Minibinder edits against a PadR-family transcriptional regulator

A tyrosine on one of the target's helices marked the middle of this site, with other aromatic residues nearby and charged side chains around them. The target was a bacterial PadR-family transcriptional regulator, and the binder was a 67-residue helical minibinder. All structures and binding effects described here came from calculation rather than experiment.

Target sequence: MFAKDSGLLQGTLELLVLKTLSWGPMHGYGIASWIETATGDVLRVEEGSLYPALYRMTRKGWITGAWGTSENNRKAKFYALTPDGRREYQEQTTGWQRFAAAVNQAVTSTTAPSWAR

Starting binder sequence: MPDLEELDIEDLWMVLDELFDQLEKLIDRLAASKGFDPEHNEYLAEMERVFQEIQRVFEEFRRRRRS

Co-folded model of the target and the binder:
């Protein structure tokens, strides 16, 4: 599910948005740019996936949006973590770390099941 | 609205910010209104127009990724 295609699992995108905003408020272009750069362009953030995620996260009370001015003096909508969003970021990070470790343990296992011996 | 092909990348994202802000407000207004409310159908029609503009912007992003 983390192949080279541009699709992201919904929950993975939300976690990466939370991570991006843990550094401070940012607009959609900045969020997308950070995710792509941080993952070495392995994960690509399509606009059609990002905005619905931001809407859902706003409705859940994890982030708030407000109009502001970018570093290039352009109008943009900036998003920031709420206190609930910061807690959600911590919980999702912990959950992801456990999940990724479990998957990696299975994928790298050299112990064959009894039926394959 | 300016020709999307002539906008730089930051302005193209700003257009999306504006369109999604409009769409989200219309969704909220629609959820608060009822089919009995005479403005309900006006909100639906405007949502359709905003959604079509969003699709035009998505197509421009796709075009740039291909070229």
């Amino acid at each position: 599910m983390f192949a080279k295609d541009s699709g992201l699992l919904q929950g993975t995108l939300e976690l990466l948005v939370l991570k991006t905003l843990s550094w401070g408020p940012m607009h959609g272009y900045g969020i997308a740019s950070w995710i792509e750069t941080a993952t070495g362009d392995v994960l690509r953030v399509e606009e059609g996936s990002l905005y619905p995620a931001l809407y859902r996260m706003t409705r859940k009370g994890w982030i708030t949006g407000a109009w502001g001015t970018s570093e290039n003096n352009r109008k943009a909508k900036f998003y920031a973590l709420t206190p609930d969003g910061r807690r959600e970021y911590q919980e999702q990070t912990t959950g992801w770390q456990r999940f990724a470790a479990a998957v990696n343990q299975a994928v790298t296992s050299t112990t064959a099941p009894s039926w394959a011996r | 609205m300016p020709d999307l092909e002539e906008l730089d990348i930051e302005d193209l994202w700003m257009v999306l910010d504006e369109l999604f802000d409009q769409l989200e407000k219309l969704i909220d207004r629609l959820a608060a209104s009822k089919g009995f409310d005479p403005e309900h159908n006006e909100y639906l029609a405007e949502m359709e127009r905003v959604f079509q503009e969003i699709q035009r912007v998505f197509e421009e992003f796709r075009r740039r990724r291909r070229s």

The binder began with its second helix lying across that tyrosine, Tyr51, and reaching the target's strand residues Trp67, Lys75 and Lys77. Its third helix met target Glu47 and Gly48. Each step applied a set of edits to the best design so far.

Step 1. Phe20Tyr with Asp21Glu, both in helix 2, was predicted to reduce binding relative to the starting design. The new tyrosine rested on target Tyr51 as the phenylalanine had. The longer Glu21 hydrogen-bonded to target Trp67 but gave up the aspartate's salt bridge to Lys77, and binder Glu10 lost its bridge to target Arg74. Poorer charge pairing may explain the decline, and the edits were dropped.

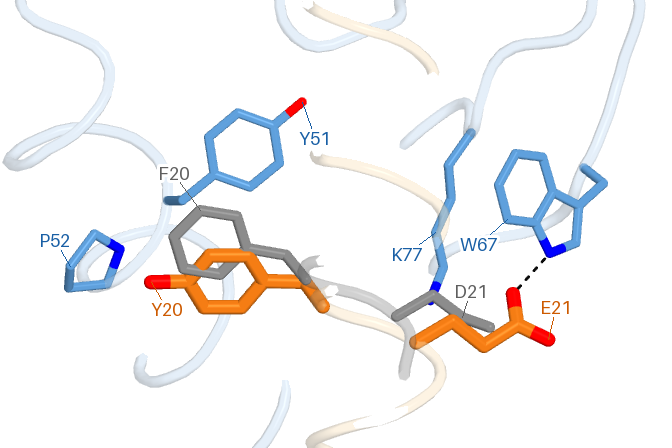
Asp21Glu and Phe20Tyr beside target Tyr51, Trp67 and Lys77, with old side chains gray, new ones orange and target residues blue. These views use one predicted model apiece and draw its polar contacts as dashes; the description keeps to bonds found in a majority of the models.

Step 2. Ile9Met in helix 2 and Phe61His in helix 3 were expected to leave the binder about as able to bind as before. Methionine took over the packing on target Tyr29, while histidine stayed against Glu47 and added a hydrogen bond. Binder Arg65 lost its salt bridge to Glu47, and binder Met14 moved from target Lys75 to His27 and Ala76. Gains and losses may have cancelled, and neither edit was kept.

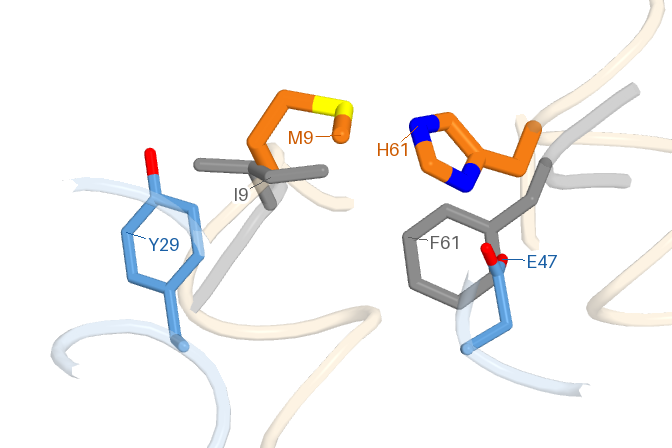
Phe61His and Ile9Met with target Glu47 and Tyr29.

Step 3. Taken together, Phe20Tyr, Asp21His and Glu24Val appeared to strongly disfavor predicted binding. The new side chains still lay against target Tyr51, Trp67 and Tyr55, respectively. However, Asp21 and Glu24 had both paired with target Lys77, and neither replacement carried a negative charge. Leaving that lysine without its acidic partners was a plausible cause, and the variant was discarded.

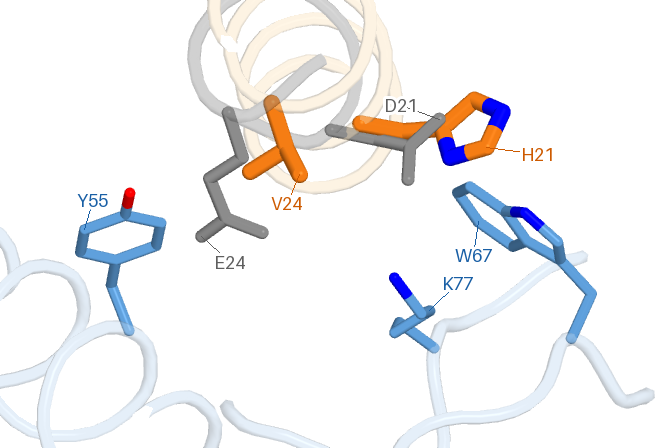
Asp21His and Glu24Val near target Tyr55, Trp67 and Lys77.

Step 4. With Asp17Ser and Phe61Gln, the predicted interface was far worse than that of the best design so far. No reliable binding arrangement emerged, so new contacts could not be read. Asp17, in helix 2, had hydrogen-bonded to target Tyr51 and the backbone of Lys77, links that a short, neutral serine would probably struggle to maintain. The ring against target Glu47 disappeared at the same time, so the loss could not be assigned to either rejected edit.

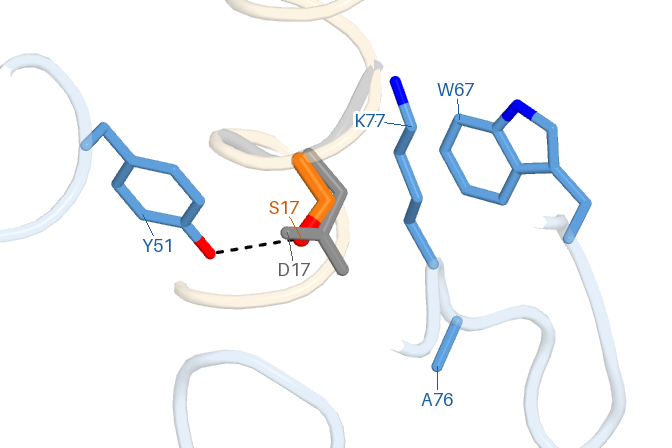
Asp17Ser with target Tyr51, Trp67 and Lys77.

Step 5. Ile9Met with Trp13Ile reduced predicted binding. The tryptophan, in helix 2, had filled a space bounded by target Gly28, Tyr29, Ala32, Glu47, Leu50 and Tyr51, whereas isoleucine reached only His27 and Tyr29. The binder shifted, pulling its Leu16 off target Glu47 and Tyr51. Met9 still met Tyr29 and had been tolerated in step 2, making the missing ring the likelier cause. The starting design stayed in place.

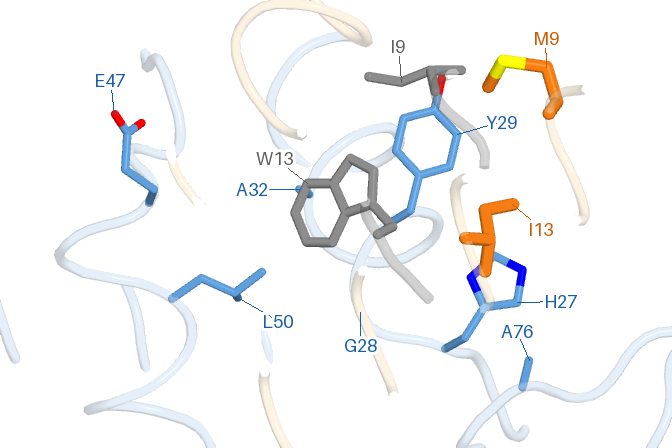
Trp13Ile and Ile9Met among target His27, Gly28, Tyr29, Ala32, Glu47 and Leu50.

Step 6. Met14Leu, Asp17Val and Asp28Gln, all along helix 2, were expected to leave the binder much less able to bind. The complex could not be modelled with confidence, and the edits were set aside. Met14 had leaned on target Lys75, and Asp28 had paired with Arg59. Valine has no side-chain group to make Asp17's hydrogen bonds, which suggested the same problem as in step 4, though the other edits may have contributed.

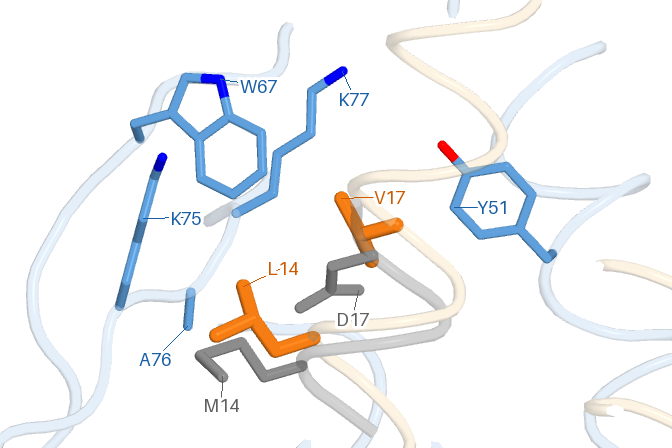
Asp17Val and Met14Leu near target Tyr51, Trp67, Lys75 and Lys77.

Step 7. As a pair, Leu16Phe and Glu18Lys appeared to weigh heavily against predicted binding. The binder found no dependable placement, and both helix 2 edits were dropped. Leu16 had fitted against target Glu47 and Tyr51, where a ring might be too bulky. Glu18 had touched target Trp67 and paired with Lys75, so reversing its charge could have turned attraction into repulsion.

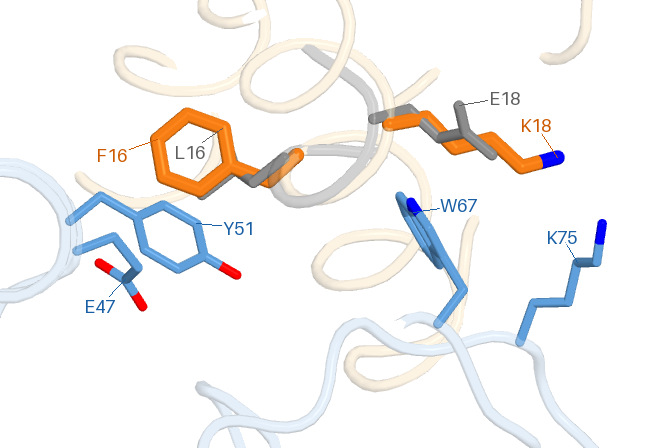
Leu16Phe and Glu18Lys with target Glu47, Tyr51, Trp67 and Lys75.

Step 8. The modelled interface for Asp28Tyr with Arg65His was worse than that of the best design so far. Tyr28 made no lasting contact in place of the salt bridge to target Arg59. His65, in helix 3, only grazed target Arg44 and Glu47, where arginine had paired with the glutamate. New packing of binder Ile27 on target Tyr55 apparently did not make up for these losses, and the edits were not kept.

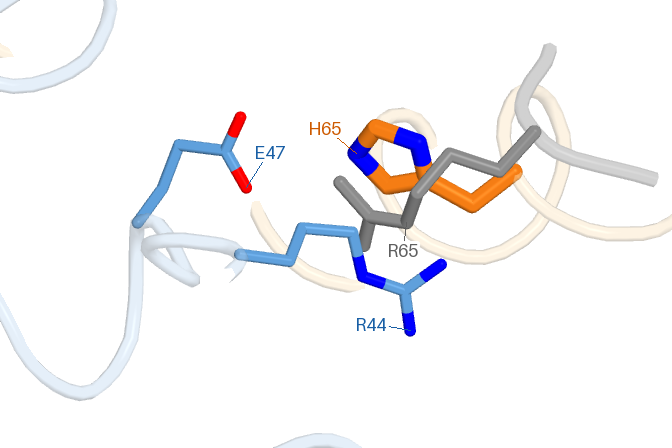
Arg65His beside target Arg44 and Glu47.

Step 9. Glu10Asp and Arg65Gln together lowered predicted binding. Near the start of helix 2, the shorter Asp10 kept the hydrogen bond to target Asn72 but lost the packing on Tyr29, and it touched Arg74 without forming a salt bridge. Gln65 left target Glu47 and merely brushed Arg44. Reduced reach and charge pairing may both have mattered, and the starting design remained the best so far.

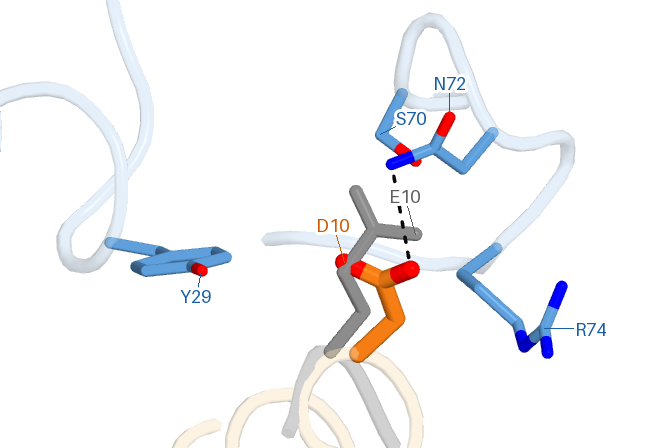
Glu10Asp with target Tyr29, Ser70, Asn72 and Arg74.

Step 10. Asp21Asn with Glu24Asp was expected to leave the binder far less able to bind. Asn21 still rested on target Trp67 but had no charge to offer Lys77. Asp24 kept its charge, yet also lost Lys77 and only skimmed Tyr55 and Arg59. As in step 3, even these conservative edits stripped the lysine of its salt bridges, a likely reason for the decline. They were discarded.

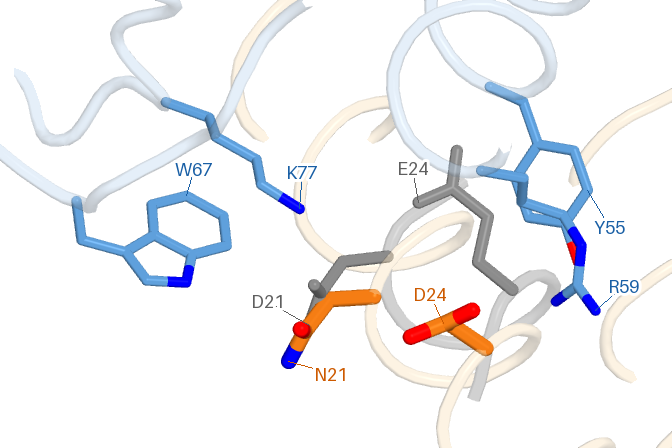
Glu24Asp and Asp21Asn near target Tyr55, Arg59, Trp67 and Lys77.

Step 11. In combination, Asp17Lys, Phe20Tyr and Asp21Glu appeared to sharply disfavor predicted binding. No credible complex was obtained, and the variant was rejected. The last two edits had given a milder loss in step 1, so comparing the variants isolated Asp17Lys as an added cost. Lysine presumably could not accept the aspartate's hydrogen bonds, and it brought a positive charge close to target Lys77.

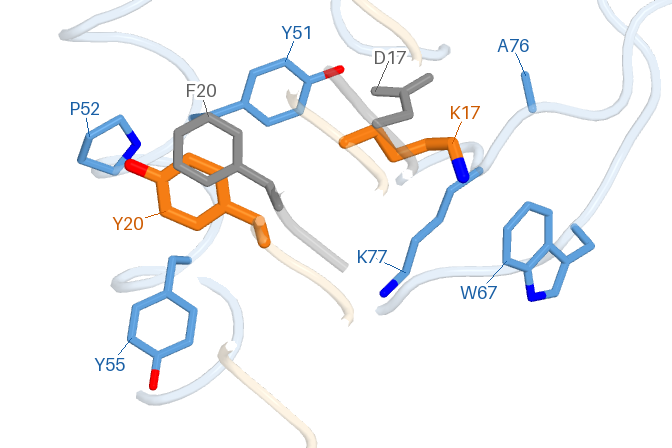
Asp17Lys and Phe20Tyr with target Tyr51, Tyr55, Trp67 and Lys77.

Step 12. With Trp13Tyr and Arg29Gly, the predicted interface was better than that of the best design so far. Tyr13 gave up target Ala32 and Leu50 but kept Gly28, Tyr29, Glu47 and Tyr51, and it gained a hydrogen bond to Glu47. Binder Phe20 and Ile27 now packed on target Tyr55, while binder Glu10 traded its Arg74 salt bridge for a hydrogen bond to Ser70. A ring with a polar tip may have suited this partly charged pocket. Position 29 made no stable contact before or after, though an indirect effect remained possible. Both edits were carried forward.

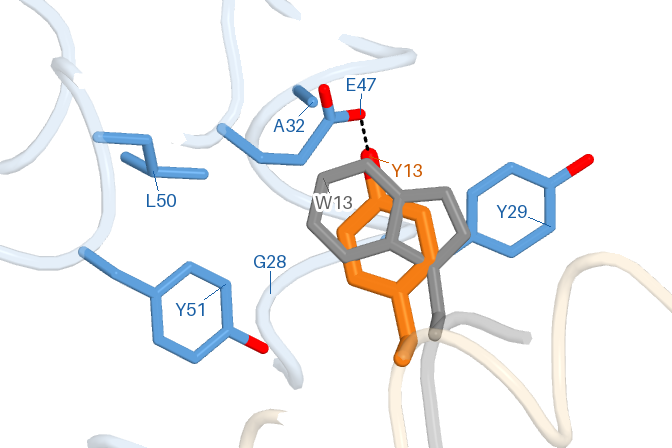
Trp13Tyr among target Gly28, Tyr29, Ala32, Glu47, Leu50 and Tyr51.

Step 13. Tyr13Trp with Phe20Trp was predicted to reduce binding greatly relative to the step 12 design. Trp13 regained its earlier packing but lacked the hydrogen bond to target Glu47, and binder Glu10 let go of target Ser70. The larger ring at position 20 kept target Tyr51 and Pro52 but lost Tyr55. Either change could have upset the seating of helix 2, and neither was kept.

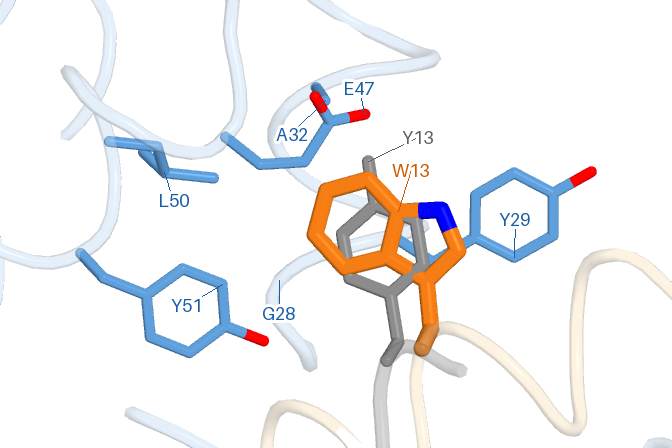
Tyr13Trp with target Gly28, Tyr29, Ala32, Glu47, Leu50 and Tyr51.

Step 14. Glu18Ile, Glu24Met and Ile27Asp were expected to leave the binder better able to bind. Ile18 stayed on target Trp67 while giving up the salt bridge to Lys75. Glu24 had by now been touching only target Tyr55, and methionine extended that packing to Thr58 and Arg59. Asp27 replaced nonpolar contact with a hydrogen bond to Tyr55 and a salt bridge to Arg59. Binder Leu23 also met target Tyr55, and binder Phe51 reached target Phe2. Fuller coverage around Tyr55 and Arg59 probably helped, though no edit was tested alone. All three were carried forward.

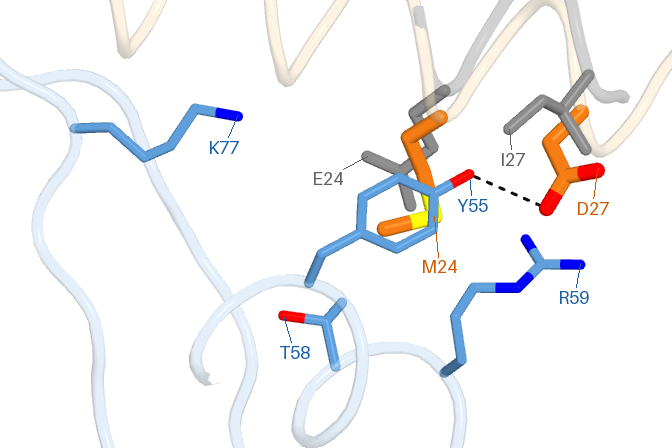
Glu24Met and Ile27Asp beside target Tyr55, Thr58 and Arg59.

Step 15. Together, Leu16Phe and Phe20Leu appeared to disfavor predicted binding by a wide margin. Phe16 reached the same target residues as the leucine had, Glu47 and Tyr51. Leu20 kept target Tyr51 and Tyr55 but lost Phe2 and Pro52. Binder Phe51 also left target Phe2, and binder Glu10 lost Ser70. The smaller side chain may have underfilled this aromatic patch, although Phe16 had also featured in the loss at step 7. The step 14 design was retained.

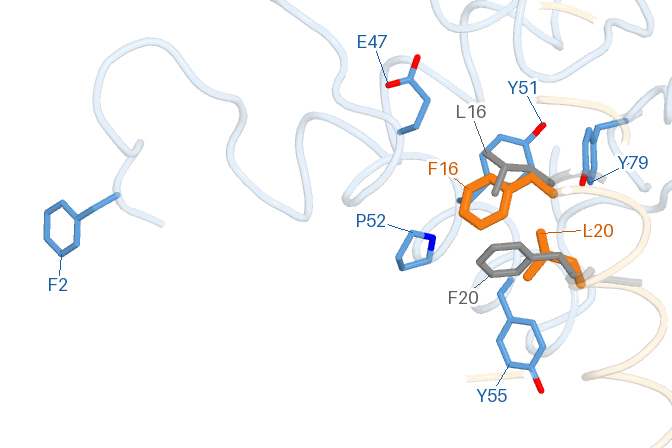
Phe20Leu and Leu16Phe near target Phe2, Glu47, Tyr51, Pro52 and Tyr55.

Step 16. The predicted interface for Met14Ala, Phe20Tyr and Asp28Asn was about equal to that of the best design so far. Ala14 made only faint contact with target Trp67 and Lys75, and Asn28 held Arg59 by a hydrogen bond instead of a salt bridge. Tyr20 lost target Phe2 and Pro52, as Leu20 had, so those contacts alone could not explain step 15. Binder Asp21 gained a hydrogen bond to target Trp67 and packing on Lys77, perhaps compensating. The edits were not adopted.

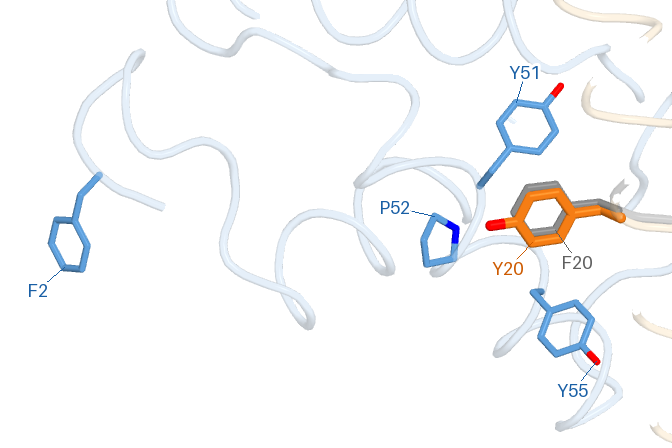
Phe20Tyr with target Phe2, Tyr51, Pro52 and Tyr55.

Step 17. Phe20Arg with Asp21Ser was predicted to cut binding severely. The binder had no trustworthy position on the target, and the edits were dropped. Arginine replaced the ring that had sat among target Phe2, Tyr51, Pro52 and Tyr55 with a flexible, charged chain, while serine removed the acid that paired with Lys77. Either could have accounted for the loss.

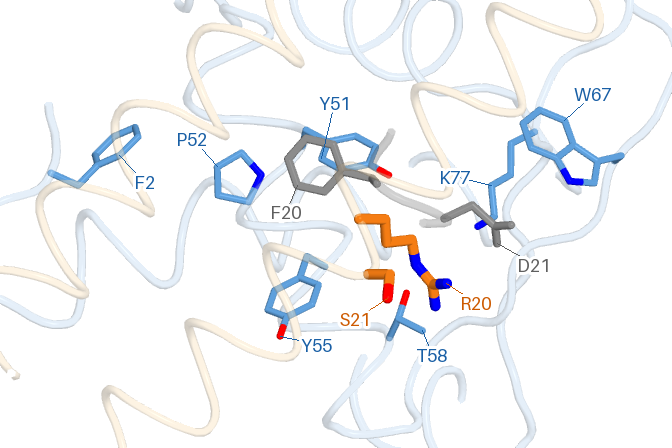
Phe20Arg and Asp21Ser near target Phe2, Tyr51, Tyr55, Trp67 and Lys77.

The best design overall came from step 14 and carried Trp13Tyr, Glu18Ile, Glu24Met, Ile27Asp and Arg29Gly. Its interface was modelled with confidence and predicted to be far better than that of the starting design.

Final binder sequence: MPDLEELDIEDLYMVLDILFDQLMKLDDGLAASKGFDPEHNEYLAEMERVFQEIQRVFEEFRRRRRS

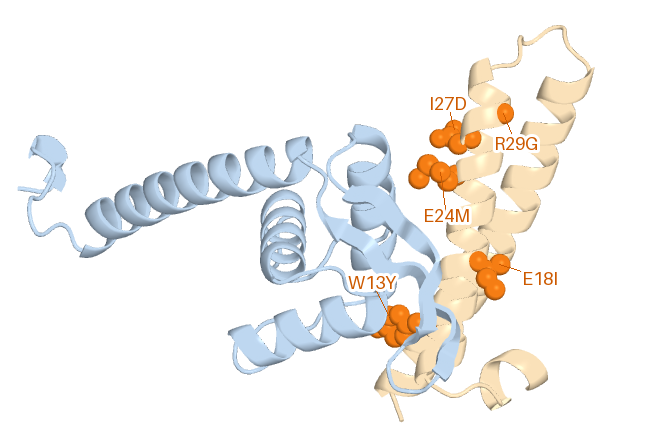
The whole final complex, with the target pale blue, the binder pale orange and side chains that differ from the start as orange spheres.

The predictions favored a binder whose second helix carried most of the interface, with Tyr13, Leu16, Asp17 and Phe20 surrounding target Tyr51. Position 13 suited an aromatic ring, with tyrosine able to hydrogen-bond to target Glu47. Position 20 did best with phenylalanine, though tyrosine was tolerated in one combination. Aspartates at 17 and 21 served the backbone and charged tip of target Lys77, respectively, and every variant that replaced either fared worse. Farther along, the favored combination placed nonpolar Ile18 on target Trp67, Met24 across Tyr55 and Thr58, and Asp27 against Arg59. At the edges, binder Glu10 reached target Ser70 and Asn72, while binder Phe58, Phe61 and Arg65 covered Glu47.

The predictions argued against isoleucine at binder position 13, phenylalanine at 16, lysine at 17 or 18, and tryptophan, leucine or arginine at 20. Positions 9, 14, 28 and 61 each tolerated a substitution. Because edits always came in groups, most of these preferences remained inferences from combinations.